Designing an antibody against a winged helix-turn-helix domain

One phenylalanine on a helix of the target meets four aromatic side chains of the starting antibody Fv. The target is a winged helix-turn-helix domain-containing protein from Gammaproteobacteria.

Target sequence: MTEPLPTSAKAQRERLFAYLLAHHQINTADCRSKLDILHPPARVLELRRQGHRIYTHWETIDTGKAKHRIGRYVLFSEGGE

Starting design: VH: QVQLVQSGAEVKKPGSSVKVSCKASGGTSIYSFVSWVRQAPGQGLEWMGWIFERFSYTNYAQKFQGRVIITADESSNTAYMELNSLKSEDTAVYYCAKKIFYTSYIGGGLKTRYDEIWGQGTMVTVSS VL: DIVLTQTPLSLPVSLGDQASISCRSSQSLLGSNGISLLHWYLQKPGQSPKLLIYKVSNRASGVPDRFSGSGSGTDFTLKISRVEAEDLGVYFCSQLDFLLVITFGAGTKLELK

Backbone model:
């Protein structure tokens, strides 16, 4: 990628929504690394307010030094209604 | 059961614009987008852009940025692609395609399905 | 942009033959959770493209089981176990990246010898 991704909240929400639609889920680390979203929970909250059915699944990761909780966001579609 | 019906063939002069419509009938879904793809005679498929109809989110292929405008009218279930400053190399069949995403969580597992419906194509001829 | 290279560009066959078509991407298509948005289409003469295979290996509704898809990363294959007359036409692969930018391979024409 030769150009940086747009940084506005709207642009971040659009990238996140597109990814969730096509890939169905994403964790917070990938939101940052793949989509350049600094504060994924804020963008998810905003998408929920727009009516998107996004659920948070909490995972525990053991790094060998500590256990960490990381969010995984899943988009559910209603299909053909 | 979703069907896409496109507007009829057009003959245009260089420098003019064309606006092709794509009407969906049957089911509706907020988790779909309409993609526009063209095919010049004897050539392959070339993506132009897409729109998430419900949200009016758009993305355009870099080649068409500045010349293409993709819009949708949710009330009529119709998407539109407008291509400006037409040249002879824009002669092609223009297709709309609707990509529909299904995601649910049933029985402790993520269940997904995907469907894609194409319009019949609209021939646009650009000649002097 | 991700480039998809299809081989061969022309594939002459006899009816009943097995056919195999390759699609190679310039970058890995492996996304989060192991999903790759690599699709296959058939375009018969005078018709719109029709979806055959989505996400590498899933047959679309109504597609016979003689069609199968496989691969991962950068190397993907469409196979037809026994070619029938209705299978003739041009096959395209396509991909969507994580921003849903779409690219297509150049196509493979499946035709009778």
């Amino acid at each position: 990628m030769t150009e940086p991704l747009p940084t506005s909240a709207k642009a971040q929400r659009e990238r996140l929504f597109a990814y969730l639609l096509a890939h169905h889920q994403i964790n917070t680390a990938d939101c940052r690394s793949k989509l350049d979203i600094l504060h994924p929970p804020a963008r998810v909250l905003e998408l929920r307010r727009q009516g998107h059915r996004i659920y948070t699944h909490w995972e525990t990761i053991d790094t060998g030094k500590a256990k960490h909780r990381i969010g995984r966001y899943v988009l559910f579609s209603e299909g053909g209604e | 059961q979703v069907q896409l019906v496109q507007s009829g063939a057009e003959v245009k002069k260089p420098g003019s614009s064309v606006k092709v419509s794509c009407k969906a009938s049957g089911g509706t879904s907020i988790y779909s987008f309409v993609s526009w793809v063209r095919q010049a005679p004897g050539q392959g498929l070339e993506w132009m852009g897409w729109i998430f109809e419900r949200f009016s989110y758009t993305n355009y292929a870099q080649k068409f940025q500045g010349r293409v405008i993709i819009t949708a009218d949710e009330s009529s279930n119709t998407a539109y692609m407008e291509l400006n400053s037409l040249k002879s190399e824009d002669t092609a069949v223009y297709y709309c395609a609707k990509k529909i995403f299904y995601t649910s969580y049933i029985g402790g597992g993520l269940k997904t399905r995907y469907d894609e419906i194409w319009g019949q194509g609209t021939m646009v001829t650009v000649s002097s | 942009d991700i480039v998809l290279t299809q081989t061969p560009l022309s594939l002459p066959v006899s009816l009943g033959d097995q056919a195999s078509i390759s699609c190679r991407s310039s970058q890995s298509l492996l996304g989060s959770n192991g999903i790759s948005l690599l699709h296959w289409y058939l375009q018969k003469p005078g018709q719109s493209p029709k979806l055959l295979i989505y996400k590498v290996s899933n047959r679309a509704s109504g597609v016979p089981d003689r069609f199968s898809g496989s691969g991962s990363g950068t190397d993907f294959t469409l196979k037809i176990s026994r070619v029938e007359a209705e299978d003739l036409g041009v096959y395209f692969c396509s991909q969507l990246d994580f921003l849903l930018v779409i690219t297509f391979g150049a196509g493979t024409k499946l035709e009778l010898k």

Nothing here is measured: the structures are computed, and the effect of each substitution is inferred from the predicted interface. H: and L: mark the antibody's heavy and light chains, and unprefixed residues belong to the target. Numbering is sequential along each chain. Each round starts from the parent, the best design so far.

Round 1 is H:Phe52→Tyr + H:Thr112→Leu. H:Phe52 rests against Phe17 and Leu21, and H:Thr112 against His24. What comes of enlarging both?

Result: a large predicted loss, with no reliable model of the complex. The new hydroxyl may be costly to bury against nonpolar side chains, though the leucine could also contribute.

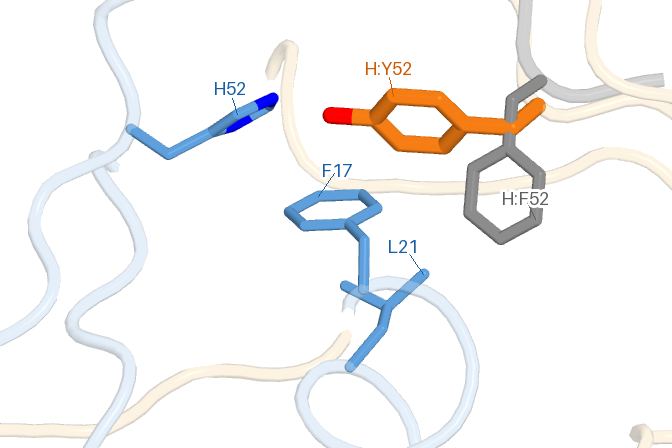
H:Phe52→Tyr beside Phe17, Leu21 and His52, with the old side chain gray, the new one orange and target residues blue. Throughout, dashed lines are the polar contacts of just the one model drawn; the text goes by what most predictions agree on, which may be fewer bonds.

Round 2 tries H:Phe55→Glu + H:Thr103→Ile. H:Phe55 contacts Phe17 and His52, while H:Thr103 hydrogen-bonds to His24 and, through its backbone, to Ser77. What happens when one gains a charge and the other loses its hydroxyl?

Result: predicted affinity decreases sharply, and the antibody cannot be placed with confidence. Glutamate probably suits Phe17 poorly, and isoleucine cannot make the side-chain hydrogen bond; either could explain it.

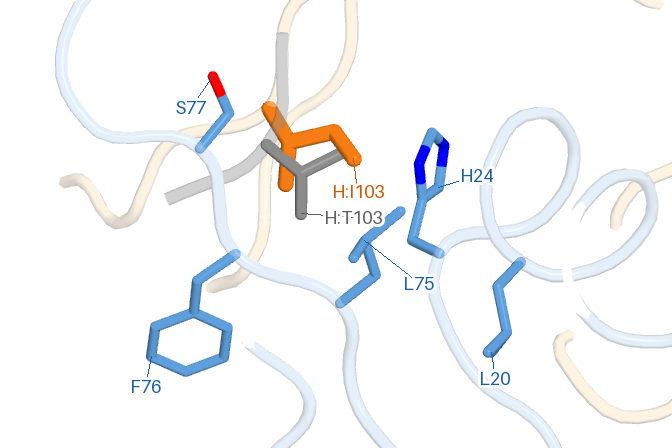
H:Thr103→Ile among His24, Leu75, Phe76 and Ser77.

Round 3 brings H:Phe33→His + H:Tyr57→Glu. H:Phe33 only grazes Leu21, whereas H:Tyr57 lies against Glu14 and Phe17 and hydrogen-bonds to Gln50. How do more polar side chains fare here?

Result: the predicted loss is large, leaving no trustworthy pose. Plausibly, the glutamate both gives up ring packing and repels Glu14, but the histidine's share is unknown.

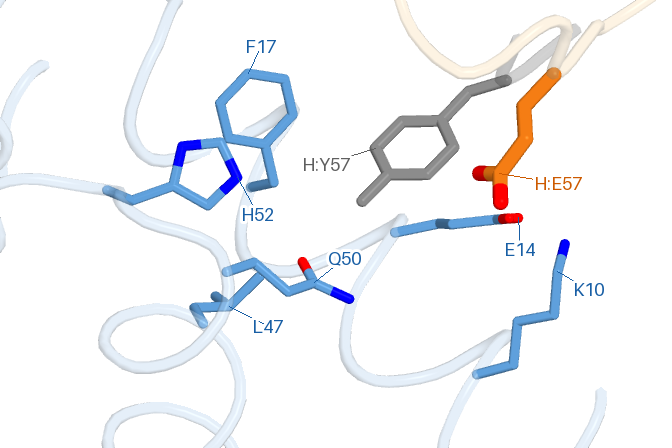
H:Tyr57→Glu overlaid on the parent's pose, near Glu14, Phe17 and Gln50.

Round 4 makes H:Phe101→Lys + L:Ile35→Asn. H:Phe101 covers Leu21 and Ala22, and L:Ile35 brushes His23 and His24. Can lysine's long chain do the work of a ring?

Result: predicted affinity decreases greatly, and no dependable pose emerges. A charge against that nonpolar patch seems the likelier cause, although the substitutions are not separated.

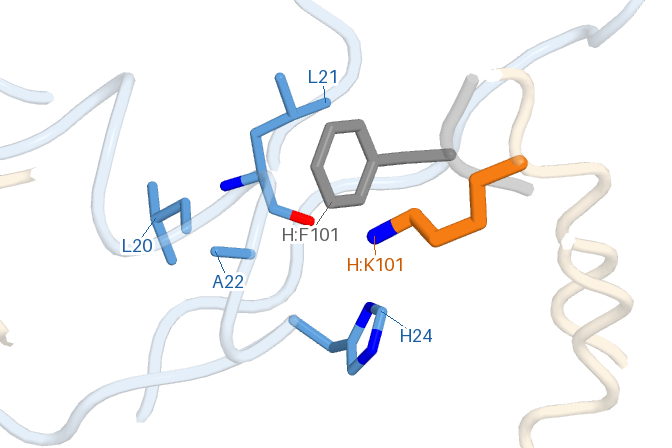
H:Phe101→Lys overlaid on the parent's pose, near Leu21, Ala22 and His24.

Round 5 is H:Tyr31→Lys + H:Leu110→Ile. H:Tyr31 touches Phe17, Leu21, Leu75 and Ser77 and hydrogen-bonds to His52. H:Leu110 skims His24, Gln25, Val74 and Phe76. Which way does this pair go?

Result: a large predicted loss, with the binding geometry uncertain. Lysine probably cannot reproduce tyrosine's combination of broad packing and a well-placed hydroxyl.

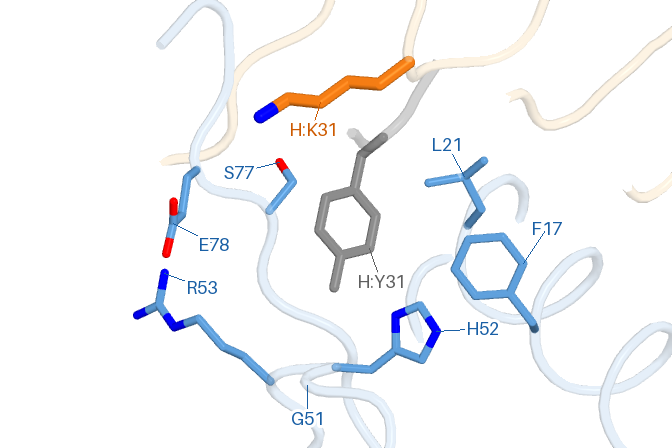
H:Tyr31→Lys overlaid on the parent's pose, near Phe17, Leu21, His52 and Ser77.

Round 6 tries H:Phe52→Leu + L:Gly31→Asp. The phenylalanine sits on Phe17 and Leu21, and the glycine hardly reaches Tyr19 and His23. What follows from shrinking one and giving the other a side chain?

Result: predicted affinity increases, and this design becomes the parent. H:Leu52 keeps the Phe17 contact, L:Asp31 hydrogen-bonds to His23, and H:Phe33 and H:Tyr57 settle against Ala18, though L:Ser32 loses its bonds to Tyr19. The gain may reflect the new hydrogen bond, a closer fit to the helix, or both.

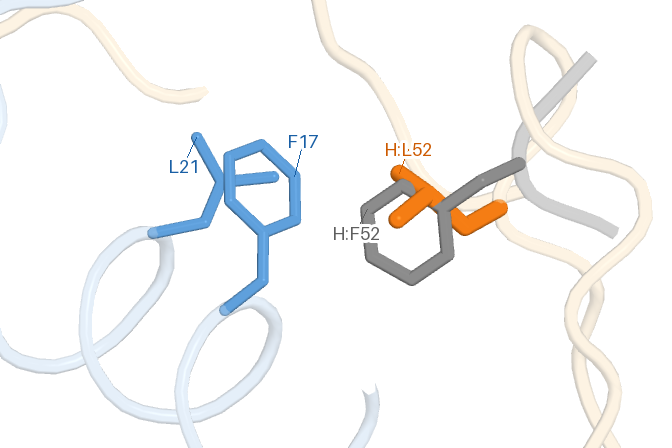
H:Phe52→Leu beside Phe17 and Leu21.

Round 7 makes H:Phe33→His + L:Leu99→Ala. H:Phe33 now contacts Ala18 and Leu21, and L:Leu99 touches Leu5. How do a different ring and a shorter side chain compare?

Result: a large predicted loss, without a credible pose. Both designs carrying H:His33 fare badly, suggesting that this patch prefers a nonpolar ring, though neither tests it alone.

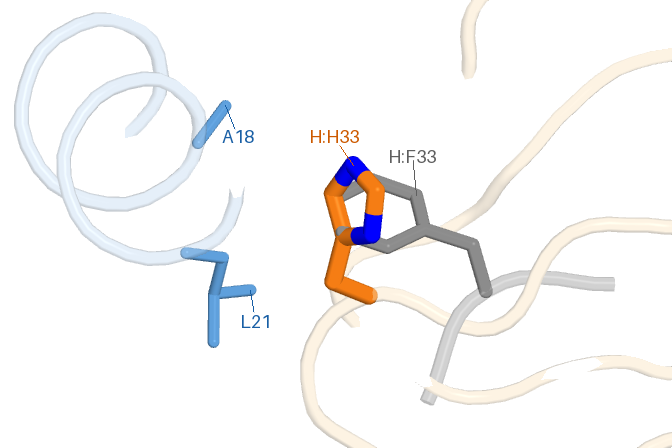
H:Phe33→His beside Ala18 and Leu21.

Round 8 brings H:Ser104→Asn + H:Thr112→Ile. The serine just reaches Phe76, and the threonine leans on His24. Does extra bulk matter here?

Result: predicted affinity is about the same, so the parent stays. H:Asn104 contacts Glu78 and hydrogen-bonds to the Gly79 backbone, while H:Ile112 still meets His24. The new bond may merely replace one with water.

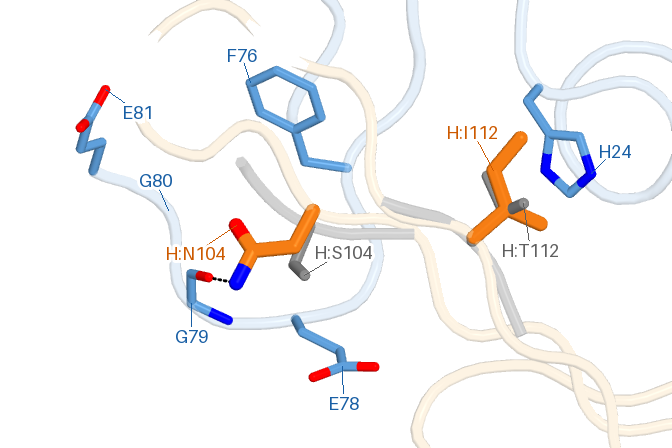
H:Ser104→Asn + H:Thr112→Ile with His24, Phe76, Glu78 and Gly79.

Round 9 is H:Ile30→Arg + H:Thr112→Ser. The isoleucine grazes Gly79, and the threonine contacts His24. What does a long, charged side chain do at this edge?

Result: no appreciable predicted change, and neither substitution is kept. H:Arg30 hydrogen-bonds to the Gly51 backbone but approaches Arg53, so attraction and repulsion may cancel. H:Ser112 retains the His24 contact.

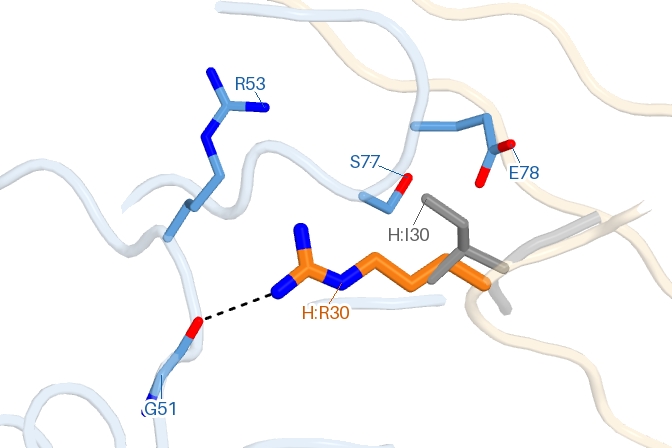
H:Ile30→Arg near Gly51, Arg53 and Glu78.

Round 10 tries H:Ile30→Arg + H:Tyr102→Val. Both original residues meet Gly79, the isoleucine only faintly. How does the arginine fare with this partner?

Result: predicted affinity decreases. H:Arg30 now lies against Glu78, H:Val102 scarcely reaches Ser77, and H:Thr103 loses its Phe76 contact and one backbone hydrogen bond to Ser77. The branched valine may shift this loop enough to outweigh added packing at Leu21 and His24.

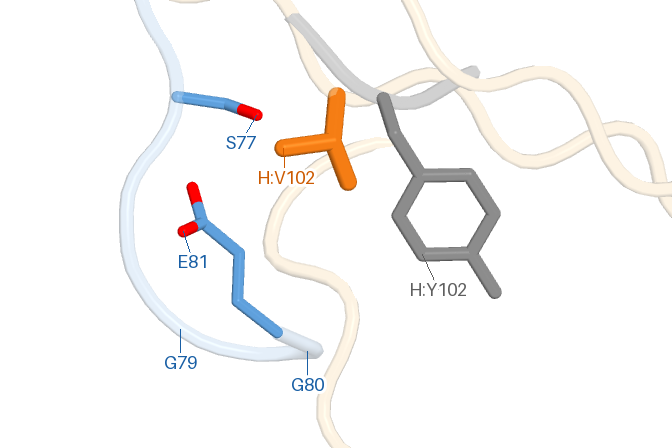
H:Tyr102→Val near Ser77, Gly79 and Gly80.

Round 11 makes H:Tyr57→Phe + H:Tyr102→Gly. H:Tyr57 rests on Glu14 and Ala18, and H:Tyr102 on Gly79. What is the effect of removing a hydroxyl from one and the whole side chain from the other?

Result: predicted affinity holds roughly level, and the parent stands. H:Phe57 keeps both contacts. H:Gly102 touches little, but Glu78 gains a backbone hydrogen bond with H:Thr103 and a salt bridge with H:Arg113, perhaps compensating for the missing ring.

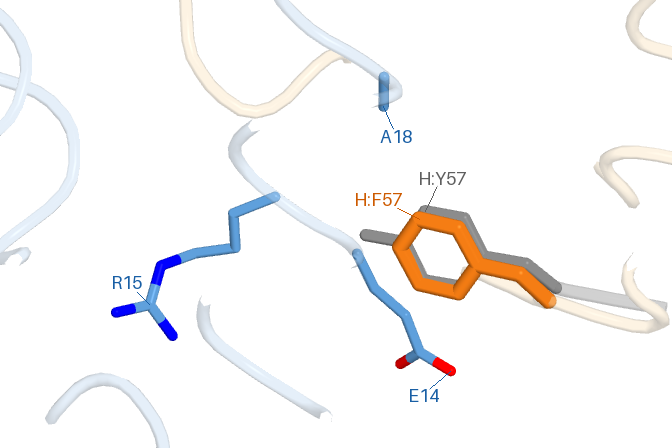
H:Tyr57→Phe beside Glu14, Arg15 and Ala18.

Round 12 brings H:Tyr57→Asn + L:Asn33→Lys. The tyrosine contacts Glu14 and Ala18, while L:Asn33 lies against Gln25 and hydrogen-bonds to its backbone. What would you expect?

Result: a predicted loss. H:Asn57 keeps Glu14 but not Ala18, and L:Lys33 leaves Gln25 for the positively charged Arg72. Reduced packing and charge repulsion are both plausible causes.

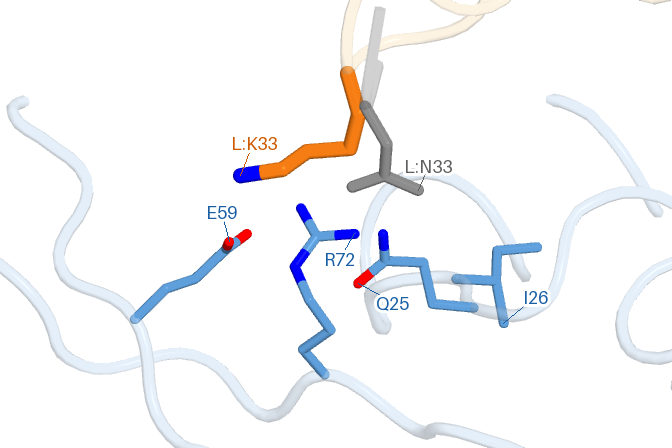
L:Asn33→Lys near Gln25, Glu59 and Arg72.

Round 13 is L:Ile35→Leu + L:Phe98→Glu. The isoleucine brushes His23 and His24, and the phenylalanine rests on Tyr19 and Lys34. How does an acid fare in place of this ring?

Result: a predicted gain, and both substitutions carry forward. L:Glu98 preserves both contacts while adding a hydrogen bond to Tyr19 and a salt bridge with Lys34. L:Leu35 still touches only lightly, so a better polar match at L:Glu98 is the likelier, though unproven, explanation.

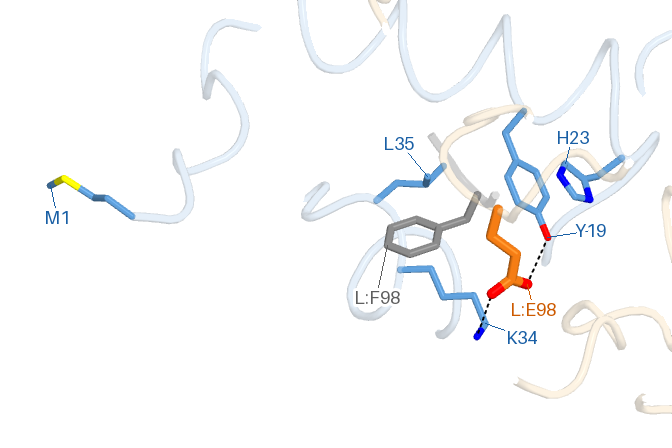
L:Phe98→Glu near Tyr19, His23 and Lys34.

Round 14 tries H:Tyr105→Met + L:Glu98→Arg. H:Tyr105 contacts Tyr55 and Phe76, and L:Glu98 bonds to Tyr19 and Lys34. What does reversing the charge do?

Result: predicted affinity is essentially unchanged, and the parent is retained. L:Arg98 lies along Lys34 and hydrogen-bonds to its backbone, while H:Met105 keeps Phe76. The salt bridge thus looks dispensable; a long side chain able to hydrogen-bond may be enough.

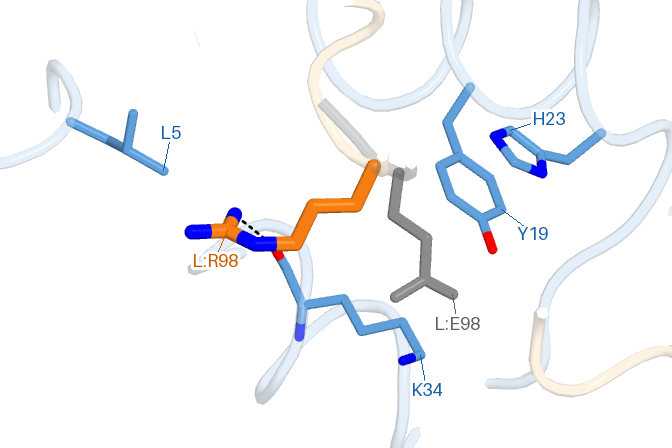
L:Glu98→Arg near Leu5, Tyr19 and Lys34.

Round 15 makes H:Tyr105→Asn + L:Ser32→Tyr. H:Tyr105 sits on Tyr55 and Phe76, while L:Ser32 touches Lys34 and hydrogen-bonds to Tyr19 and Asp30. What happens when one chain loses a ring and the other gains one?

Result: predicted affinity decreases. L:Tyr32 packs more widely but gives up serine's side-chain hydrogen bonds. H:Asn105 trades Tyr55 for a bond to the Gly80 backbone, and some heavy-chain contacts with Glu14 and Ala18 disappear. The new ring may tilt the antibody away from that helix.

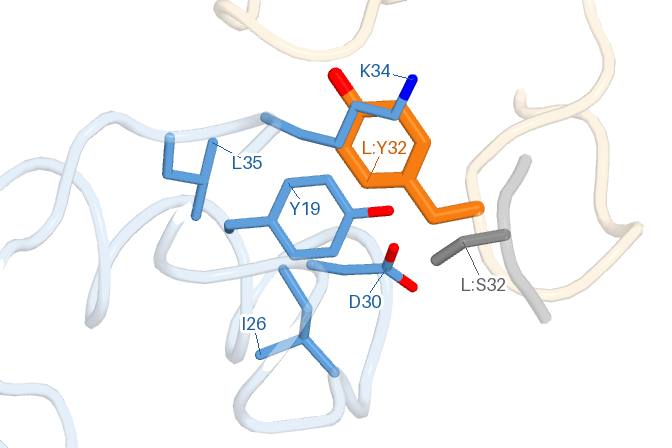
L:Ser32→Tyr among Tyr19, Ile26, Asp30 and Lys34.

Round 16 brings H:Leu110→Ile + L:Ser36→Thr + L:Leu96→Met. H:Leu110 contacts Gln25, L:Ser36 has no consistent target contact, and L:Leu96 grazes His23. Do such conservative substitutions register?

Result: predicted affinity increases, and all three are kept. H:Ile110 reaches Val74 as well as Gln25, L:Thr36 still lacks a stable contact, and L:Met96 skims Ala22 and His23. Better packing on the target's strands may help, but the credit cannot be divided. The outcome also points to H:Lys31 as the problem in round 5.

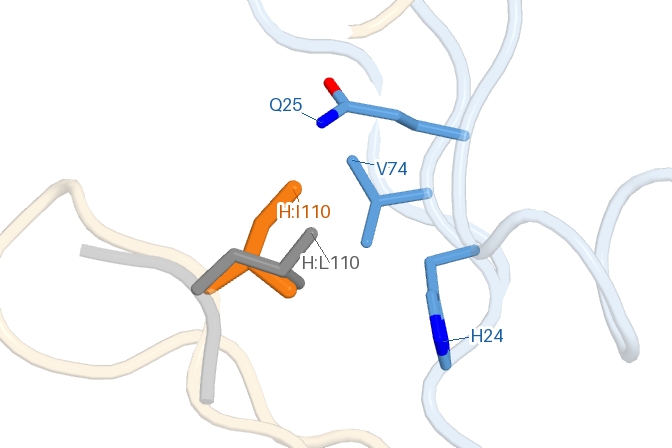
H:Leu110→Ile beside His24, Gln25 and Val74.

The best design combines the substitutions of rounds 6, 13 and 16. It shows a large predicted gain over the start, with an interface modelled at moderate confidence.

Final design: VH: QVQLVQSGAEVKKPGSSVKVSCKASGGTSIYSFVSWVRQAPGQGLEWMGWILERFSYTNYAQKFQGRVIITADESSNTAYMELNSLKSEDTAVYYCAKKIFYTSYIGGGIKTRYDEIWGQGTMVTVSS VL: DIVLTQTPLSLPVSLGDQASISCRSSQSLLDSNGLTLLHWYLQKPGQSPKLLIYKVSNRASGVPDRFSGSGSGTDFTLKISRVEAEDLGVYFCSQMDELLVITFGAGTKLELK

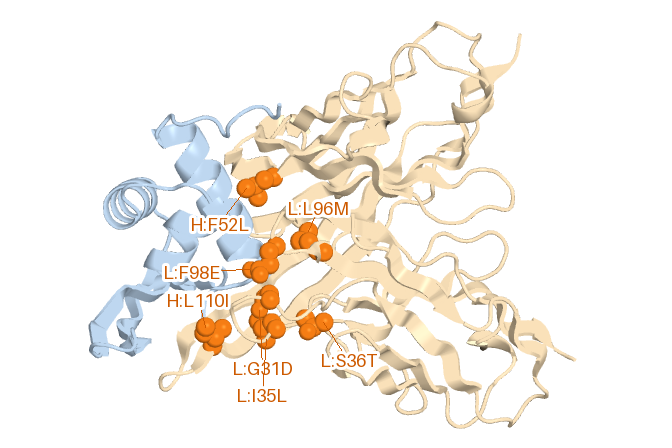
The final complex, with the target pale blue, the antibody pale orange and side chains that differ from the start as orange spheres.

So what does this target want? Over Phe17, Ala18, Leu21 and Ala22, the predictions favor a largely nonpolar cover: rings at H:Tyr31, H:Phe33, H:Phe55, H:Tyr57 and H:Phe101, with the smaller H:Leu52 among them. Alongside, they favor H:Thr103 hydrogen-bonding to His24 and Ser77, and the branched H:Ile110 against Val74. From the light chain they favor polar partners: L:Asp31 for His23, L:Asn33 for Gln25 and Arg72, and a long hydrogen-bonding residue such as L:Glu98 beside Lys34.

Because the substitutions come in groups, each preference is an inference. The predictions argue against adding charge or polarity to the nonpolar cover, removing the hydroxyl of H:Thr103, placing lysine near Arg72, or putting a bulky ring in place of L:Ser32.